# Mutating an antibody Fv against Staphylococcus aureus MW0995

A lone phenylalanine stood out in the mostly helical, charge-rich site on UPF0358 protein MW0995 from Staphylococcus aureus, the target of this Fv.

Target sequence: MAKQATMKNAALKQLTKDADEILHLIKVQLDNLTLPSCPLYEEVLDTQMFGLQKEVDFAVKLGLVDREDGKQIMLRLEKELSKLHEAFTLV

Starting Fv: VH: QVQLVQSGAEVKKPGASVKVSCKASGYTFTRYDMHWVRQAPGQGLEWVGWIRIQRGDTFYAQKFRGRVTMTRDTSISTAYMELSRLRSDDTAVYYCARGYLGNLYSSGVLGPWGRGTLVTVSS VL: QAVLTQPPSVSGAPGQRVTISCTGSSSKISRYNLFHWYQQLPGTAPKLLIYENNQRPSGVPDRFSGSKSGTSASLAITGLQAEDEADYYCQSSRRYIRISVFGGGTQLTVL

Here is the predicted structure of the unmutated complex.
Amino acid sequence: MAKQATMKNAALKQLTKDADEILHLIKVQLDNLTLPSCPLYEEVLDTQMFGLQKEVDFAVKLGLVDREDGKQIMLRLEKELSKLHEAFTLV
Amino acid sequence: QVQLVQSGAEVKKPGASVKVSCKASGYTFTRYDMHWVRQAPGQGLEWVGWIRIQRGDTFYAQKFRGRVTMTRDTSISTAYMELSRLRSDDTAVYYCARGYLGNLYSSGVLGPWGRGTLVTVSS
Amino acid sequence: QAVLTQPPSVSGAPGQRVTISCTGSSSKISRYNLFHWYQQLPGTAPKLLIYENNQRPSGVPDRFSGSKSGTSASLAITGLQAEDEADYYCQSSRRYIRISVFGGGTQLTVL
């Protein structure tokens, strides 16, 4: 019981830290660039999101993180990515 | 069998509001997002926004922000879209459409769809 | 300028192959965008036909196929049948971004 609770807490903490690093990349782009036209930067962000998605899926499948907490981690980033995308769409 | 049953047609005057309902059955309502898409007569599809059913958070297309509100009642497996300050160019069929894939992985794919609710705005 | 451009109409005879293009604006659509296709029969709701460029849902015949090149997509229909007469919409989304956009639609006529 104590070992499982400690592992669950550690998993959620690590996922949150990994998500915060990606969030920082998104906010730096929002603050310092007017266009998401740098293909390399977009490729890095897409790759980071894919990696986090796989970490979350793994943790949920192992029962270390419940499904809704995993979804919340992803959604927080998805909302900020959506703001970034909108900032570079001129219509 | 997954079903999305929408409320009946509405006729409204400019300046009014309309609230369309979408009752879901045949699946776990809280595991999927619900999207709303409209289609003006003789026109194409236009995405309005989505709601995450589990926690009720939303994201609206920029065109509709400030006029649209999406909600849900999980006790009756029903999603709602309310559009305010109606004008004649809001005349359209309004569809609810479930996210095709589960909530954990977002890709924007839609299905199944409701049959649509015609909202007519005329003076 | 339209974000996704589709031809307004295409036609073909029964048994033929037709394609429907969906051209993305390079200023708004990246090579990382995914494309999805919907069929709308007259008087009905849209139905998912192809998702994530080339994936076919269960129950959709394999004569429907999708492909992507750069920021554009194509729907191919082989063995054209009378019941394929419908409007076809492309949709684009980007993984992890919950904004969605539709093309203007293409009316397919079966001669």

All structures and outcomes here were computed, so they are plausible predictions that no measurement has checked. Numbering is sequential along each chain. Binder residues carry VH or VL, and all others belong to the target.

## Step 1: VH R55F

The VH R55F variant showed poorer predicted binding than the start, which remained the working design. In CDR-H2, VH Arg55 had formed a salt bridge with Asp69 and rested against Glu68 and Gln72. Losing a positive charge beside two acids may have hurt, but the variant could not be placed reliably.

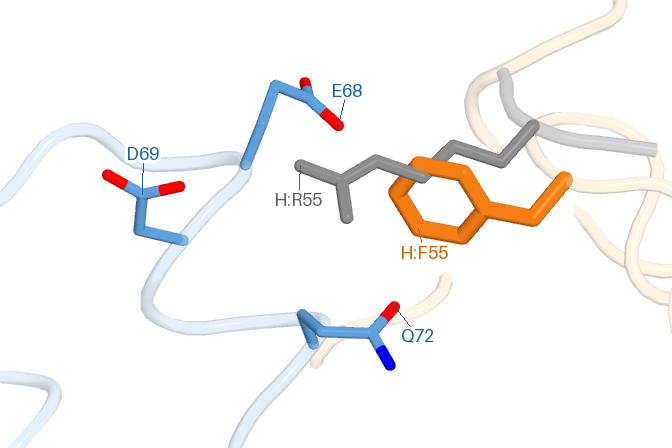
VH R55F near Glu68, Asp69 and Gln72, with the old side chain gray, the new one orange and target residues blue. Dashes in these pictures mark polar contacts in a single prediction; the description keeps to bonds found in a majority of the models.

## Step 2: VH Q54T, VL Y32R and VL I99F

Introduced together, these mutations improved predicted binding and were carried forward. In CDR-L1, VL Tyr32 had leaned on Glu42, whereas VL Arg32 formed salt bridges with Glu43 and Asp46, a sensible match for that acidic patch. VH Thr54 added a hydrogen bond to the existing Glu68 contact, and VL Phe99 in CDR-L3 covered Ser82 and Glu86 as isoleucine had. No single mutation could be credited.

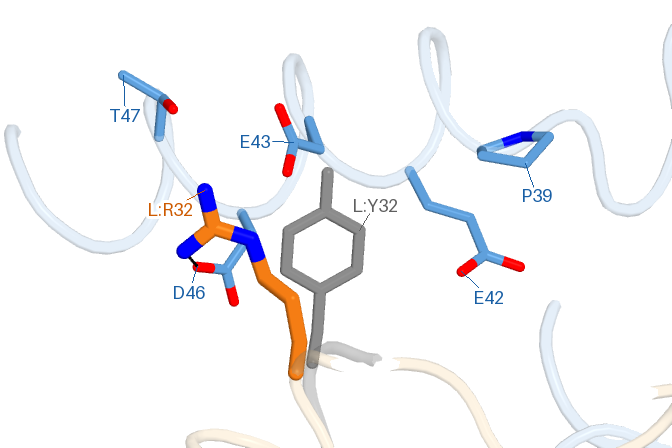
VL Y32R beside Glu42, Glu43 and Asp46.

## Step 3: VL K28H

VL K28H was classed as neutral for predicted affinity and was not kept. Both CDR-L1 residues lay against Thr89 and made a backbone-to-backbone hydrogen bond with Val91, neither of which should require lysine's charge.

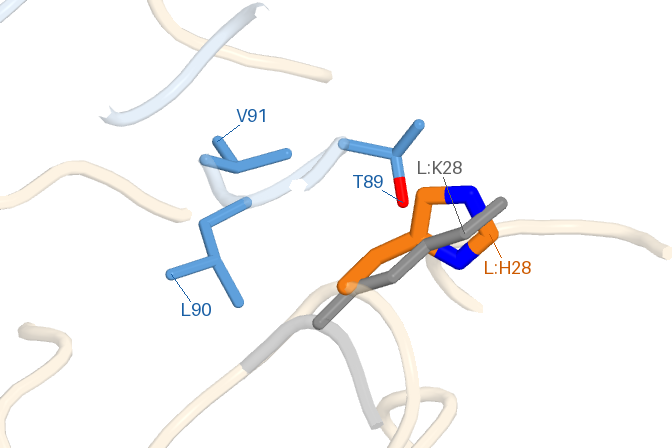
VL K28H near Thr89, Leu90 and Val91.

## Step 4: VH R55F

On the updated working design, the VH R55F variant showed essentially unchanged predicted binding and was set aside. Salt bridges to Glu68 and Asp69 gave way to ring packing against Lys71, Gln72 and Leu75, apparently an even trade in this background.

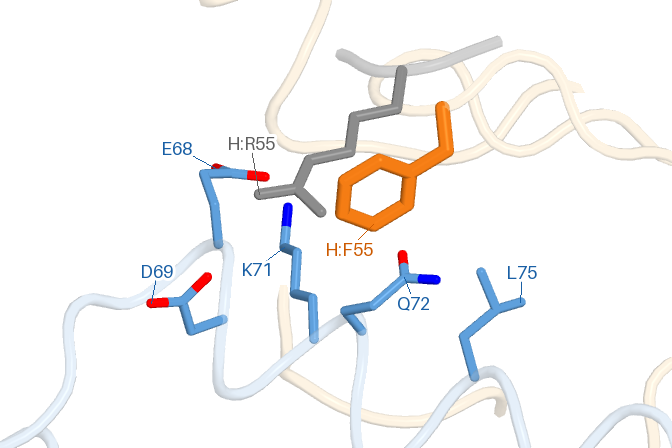
VH R55F among Glu68, Asp69, Lys71, Gln72 and Leu75.

## Step 5: VL Y96F and VL F99V

This CDR-L3 pair was a setback for modelled binding and was dropped. VL Phe96 retained the tyrosine's contacts with Met49, Gln53, Met74 and Glu78 and added Phe50. VL Val99 lost Ser82 and Glu86 and only grazed Val91, making it the likelier cause, although this step could not separate the two.

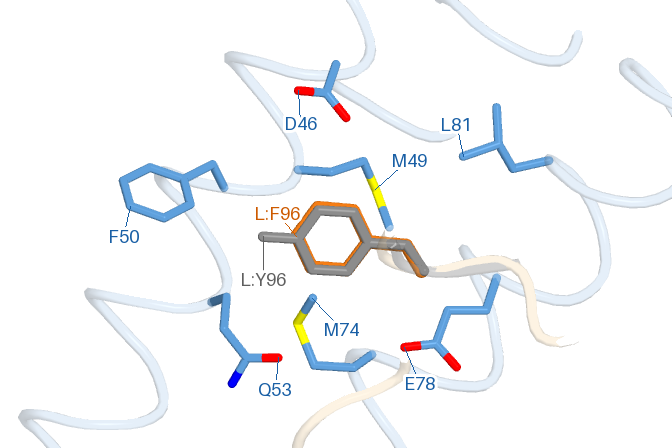
VL Y96F near Met49, Phe50, Gln53 and Met74.

## Step 6: VH R55F and VL I97Y

The double mutant was predicted to be strongly affinity-reducing and was discarded. VH Arg55 had paired with Glu68 and Asp69, while VL Ile97 in CDR-L3 had nestled against Leu81 and His85. Tyrosine may have been too bulky there, but no dependable model of the complex emerged to support that.

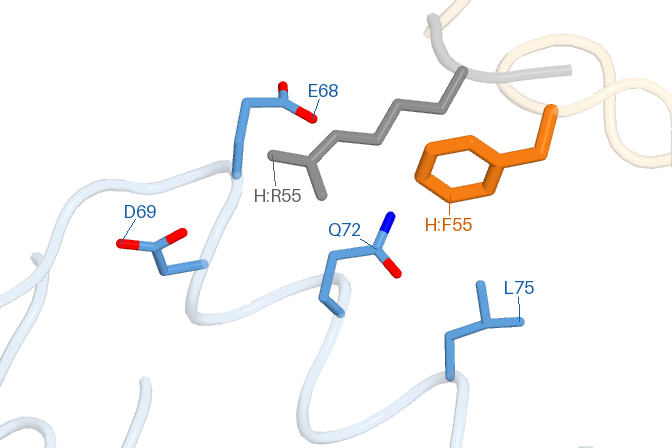
VH R55F near Glu68, Asp69, Gln72 and Leu75.

## Step 7: VL F99V

The VL F99V variant showed poorer computed binding, so phenylalanine stayed. Its ring had lain across Ser82 and Glu86, whereas valine made no lasting contact. The shorter side chain probably could not reach the helix, which could also account for step 5.

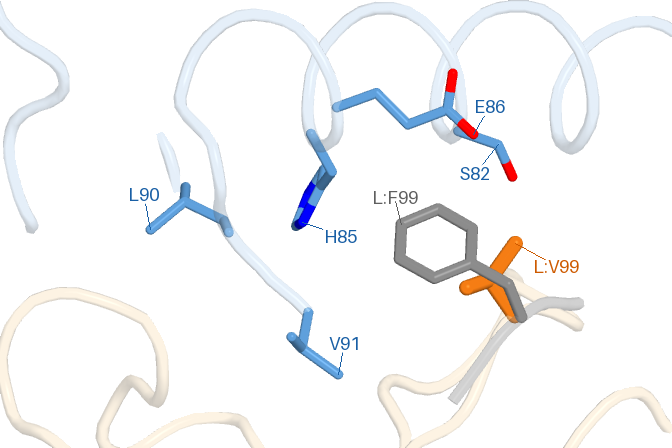
VL F99V near Ser82, His85, Glu86 and Val91.

## Step 8: VH G102D

Introduced into CDR-H3, VH G102D improved predicted binding and joined the working design. Glycine had only brushed Arg67, while aspartate formed a salt bridge with it. Charge pairing may have helped, as may replacing a flexible glycine.

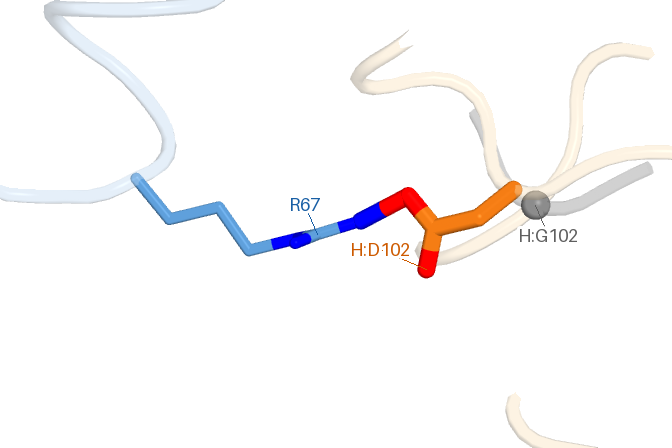
VH G102D beside Arg67.

## Step 9: VL Y96N and VL F99Y

This pair came out as affinity-reducing in the predictions and was not retained. VL Asn96 kept Met49 and hydrogen-bonded to Glu78, but lost the ring's contacts with Phe50 and Met74. VL Tyr99 left Ser82, His85 and Glu86 for Val91. Either loss of packing could have been responsible.

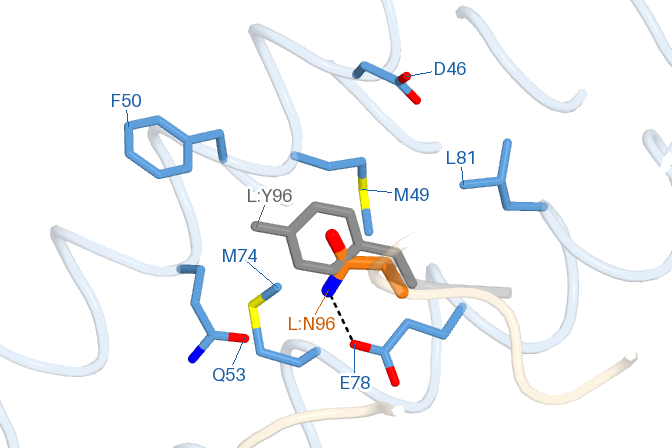
VL Y96N near Met49, Phe50, Met74 and Glu78.

## Step 10: VH R55F and VH N103T

This variant showed better predicted binding and became the working design. VH Phe55 kept the Gln72 contact but gave up the Glu68 salt bridge. In CDR-H3, VH Asn103 had hydrogen-bonded to Lys71, whereas threonine only skimmed Arg67 and Lys71.

Those local losses did not explain the gain. Nearby adjustments may have contributed, since the VH Arg31 backbone bonded to Lys71 and VH Leu104 reached Val60. VH N103T was never tested alone.

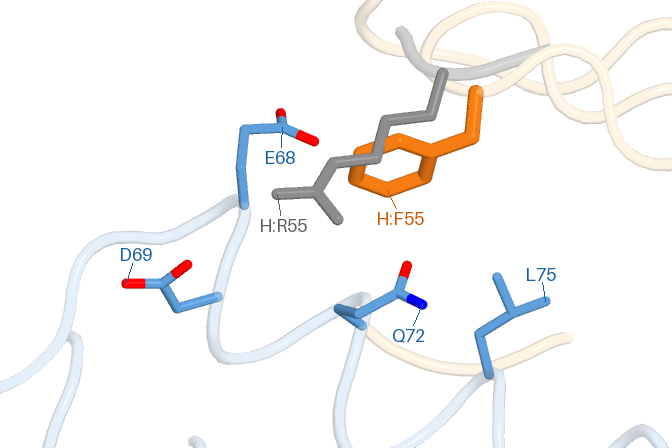
VH R55F with Glu68, Asp69, Gln72 and Leu75.

## Step 11: VH R52S

In CDR-H2, VH R52S was an improvement for modelled binding and was kept. Serine gave up most of arginine's contact with Leu75, but VH Trp50 settled onto that leucine and VH Asp33 gained a salt bridge with Lys71. Removing a long, positive side chain may have let these neighbours engage.

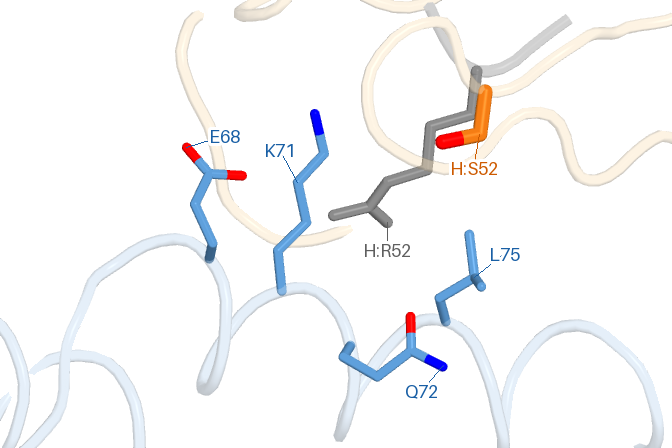
VH R52S near Lys71, Gln72 and Leu75.

## Step 12: VH S106Y, VL S27Q and VL K28L

The triple mutant was predicted to be affinity-neutral and was left behind. In CDR-H3, VH Tyr106 lost serine's side-chain hydrogen bond to Glu78 but kept the backbone one. VL Gln27 lost faint contacts with Thr89 and Leu90, and VL Leu28 held Thr89 without the Val91 bond. These interactions were perhaps minor, or offset elsewhere.

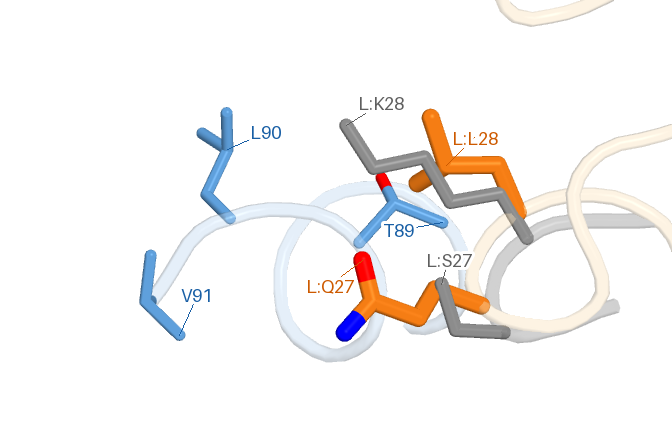
VL K28L and VL S27Q near Thr89, Leu90 and Val91.

## Step 13: VH S52V, VL S93T and VL Y96F

This variant showed about the same computed binding, and the working design stood. VH Val52 met Leu75 more fully than serine had, while VL position 93 in CDR-L3 made no persistent contact either way. VL Phe96 lost the Gln53 hydrogen bond and the Glu78 contact, but kept Met49 and Met74 and added Phe50, suggesting that the ring mattered more than its hydroxyl.

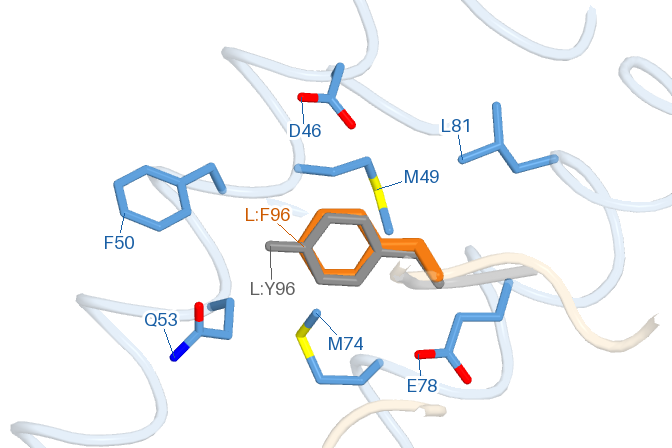
VL Y96F among Met49, Phe50, Gln53, Met74 and Glu78.

## Step 14: VH D102Q

VH D102Q was a neutral change for predicted binding and was not adopted. The Arg67 salt bridge dwindled to a glancing contact at little apparent cost, so the gain in step 8 may have owed more to replacing glycine than to charge.

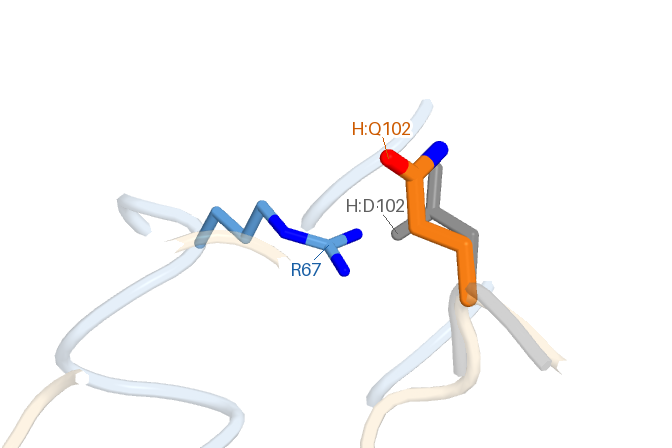
VH D102Q beside Arg67.

## Step 15: VH Y105D

VH Y105D was classed as lowering predicted affinity, so tyrosine stayed. Its ring, in CDR-H3, had rested on Gln53. Aspartate found no stable partner, and neighbouring VH Ser106 lost its backbone bond to Glu78. A short acid was probably a poor substitute on a surface already rich in carboxylates.

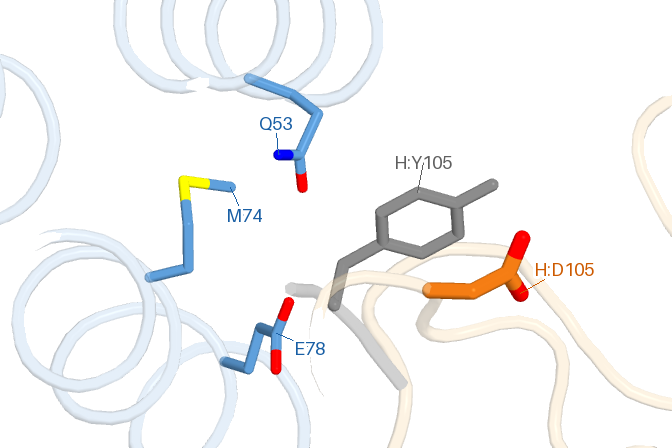
VH Y105D near Gln53, Met74 and Glu78.

## The final design and what the target favored

The best design was the one from step 11, with far better predicted binding than the start and a confidently modelled interface. It carried VH R52S, Q54T, R55F, G102D and N103T, plus VL Y32R and I99F.

Final Fv: VH: QVQLVQSGAEVKKPGASVKVSCKASGYTFTRYDMHWVRQAPGQGLEWVGWISITFGDTFYAQKFRGRVTMTRDTSISTAYMELSRLRSDDTAVYYCARGYLDTLYSSGVLGPWGRGTLVTVSS VL: QAVLTQPPSVSGAPGQRVTISCTGSSSKISRRNLFHWYQQLPGTAPKLLIYENNQRPSGVPDRFSGSKSGTSASLAITGLQAEDEADYYCQSSRRYIRFSVFGGGTQLTVL

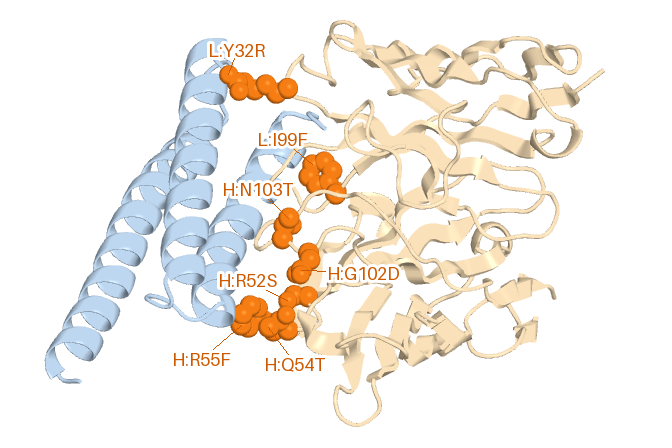
The final complex, with the target pale blue, the binder pale orange and side chains that differ from the start as orange spheres.

On VL, the predictions favored an aromatic ring at 96 against Met49 and Met74, isoleucine at 97 against Leu81 and His85, and phenylalanine at 99 across Ser82 and Glu86. VL Arg32 and VL Arg94 complemented Asp46. Of these positions, only VL 99 was varied alone.

On VH, they favored a small residue at 52 near Leu75, aspartate or glutamine at 102 near Arg67, and tyrosine at 105 against Gln53. VH Phe55 ended up against Lys71, Gln72 and Leu75, but its value depended on the surrounding mutations.

The predictions argued against valine at VL 99 and aspartate at VH 105 and, less certainly because they came in pairs, against asparagine at VL 96 or tyrosine at VL 97 or VL 99.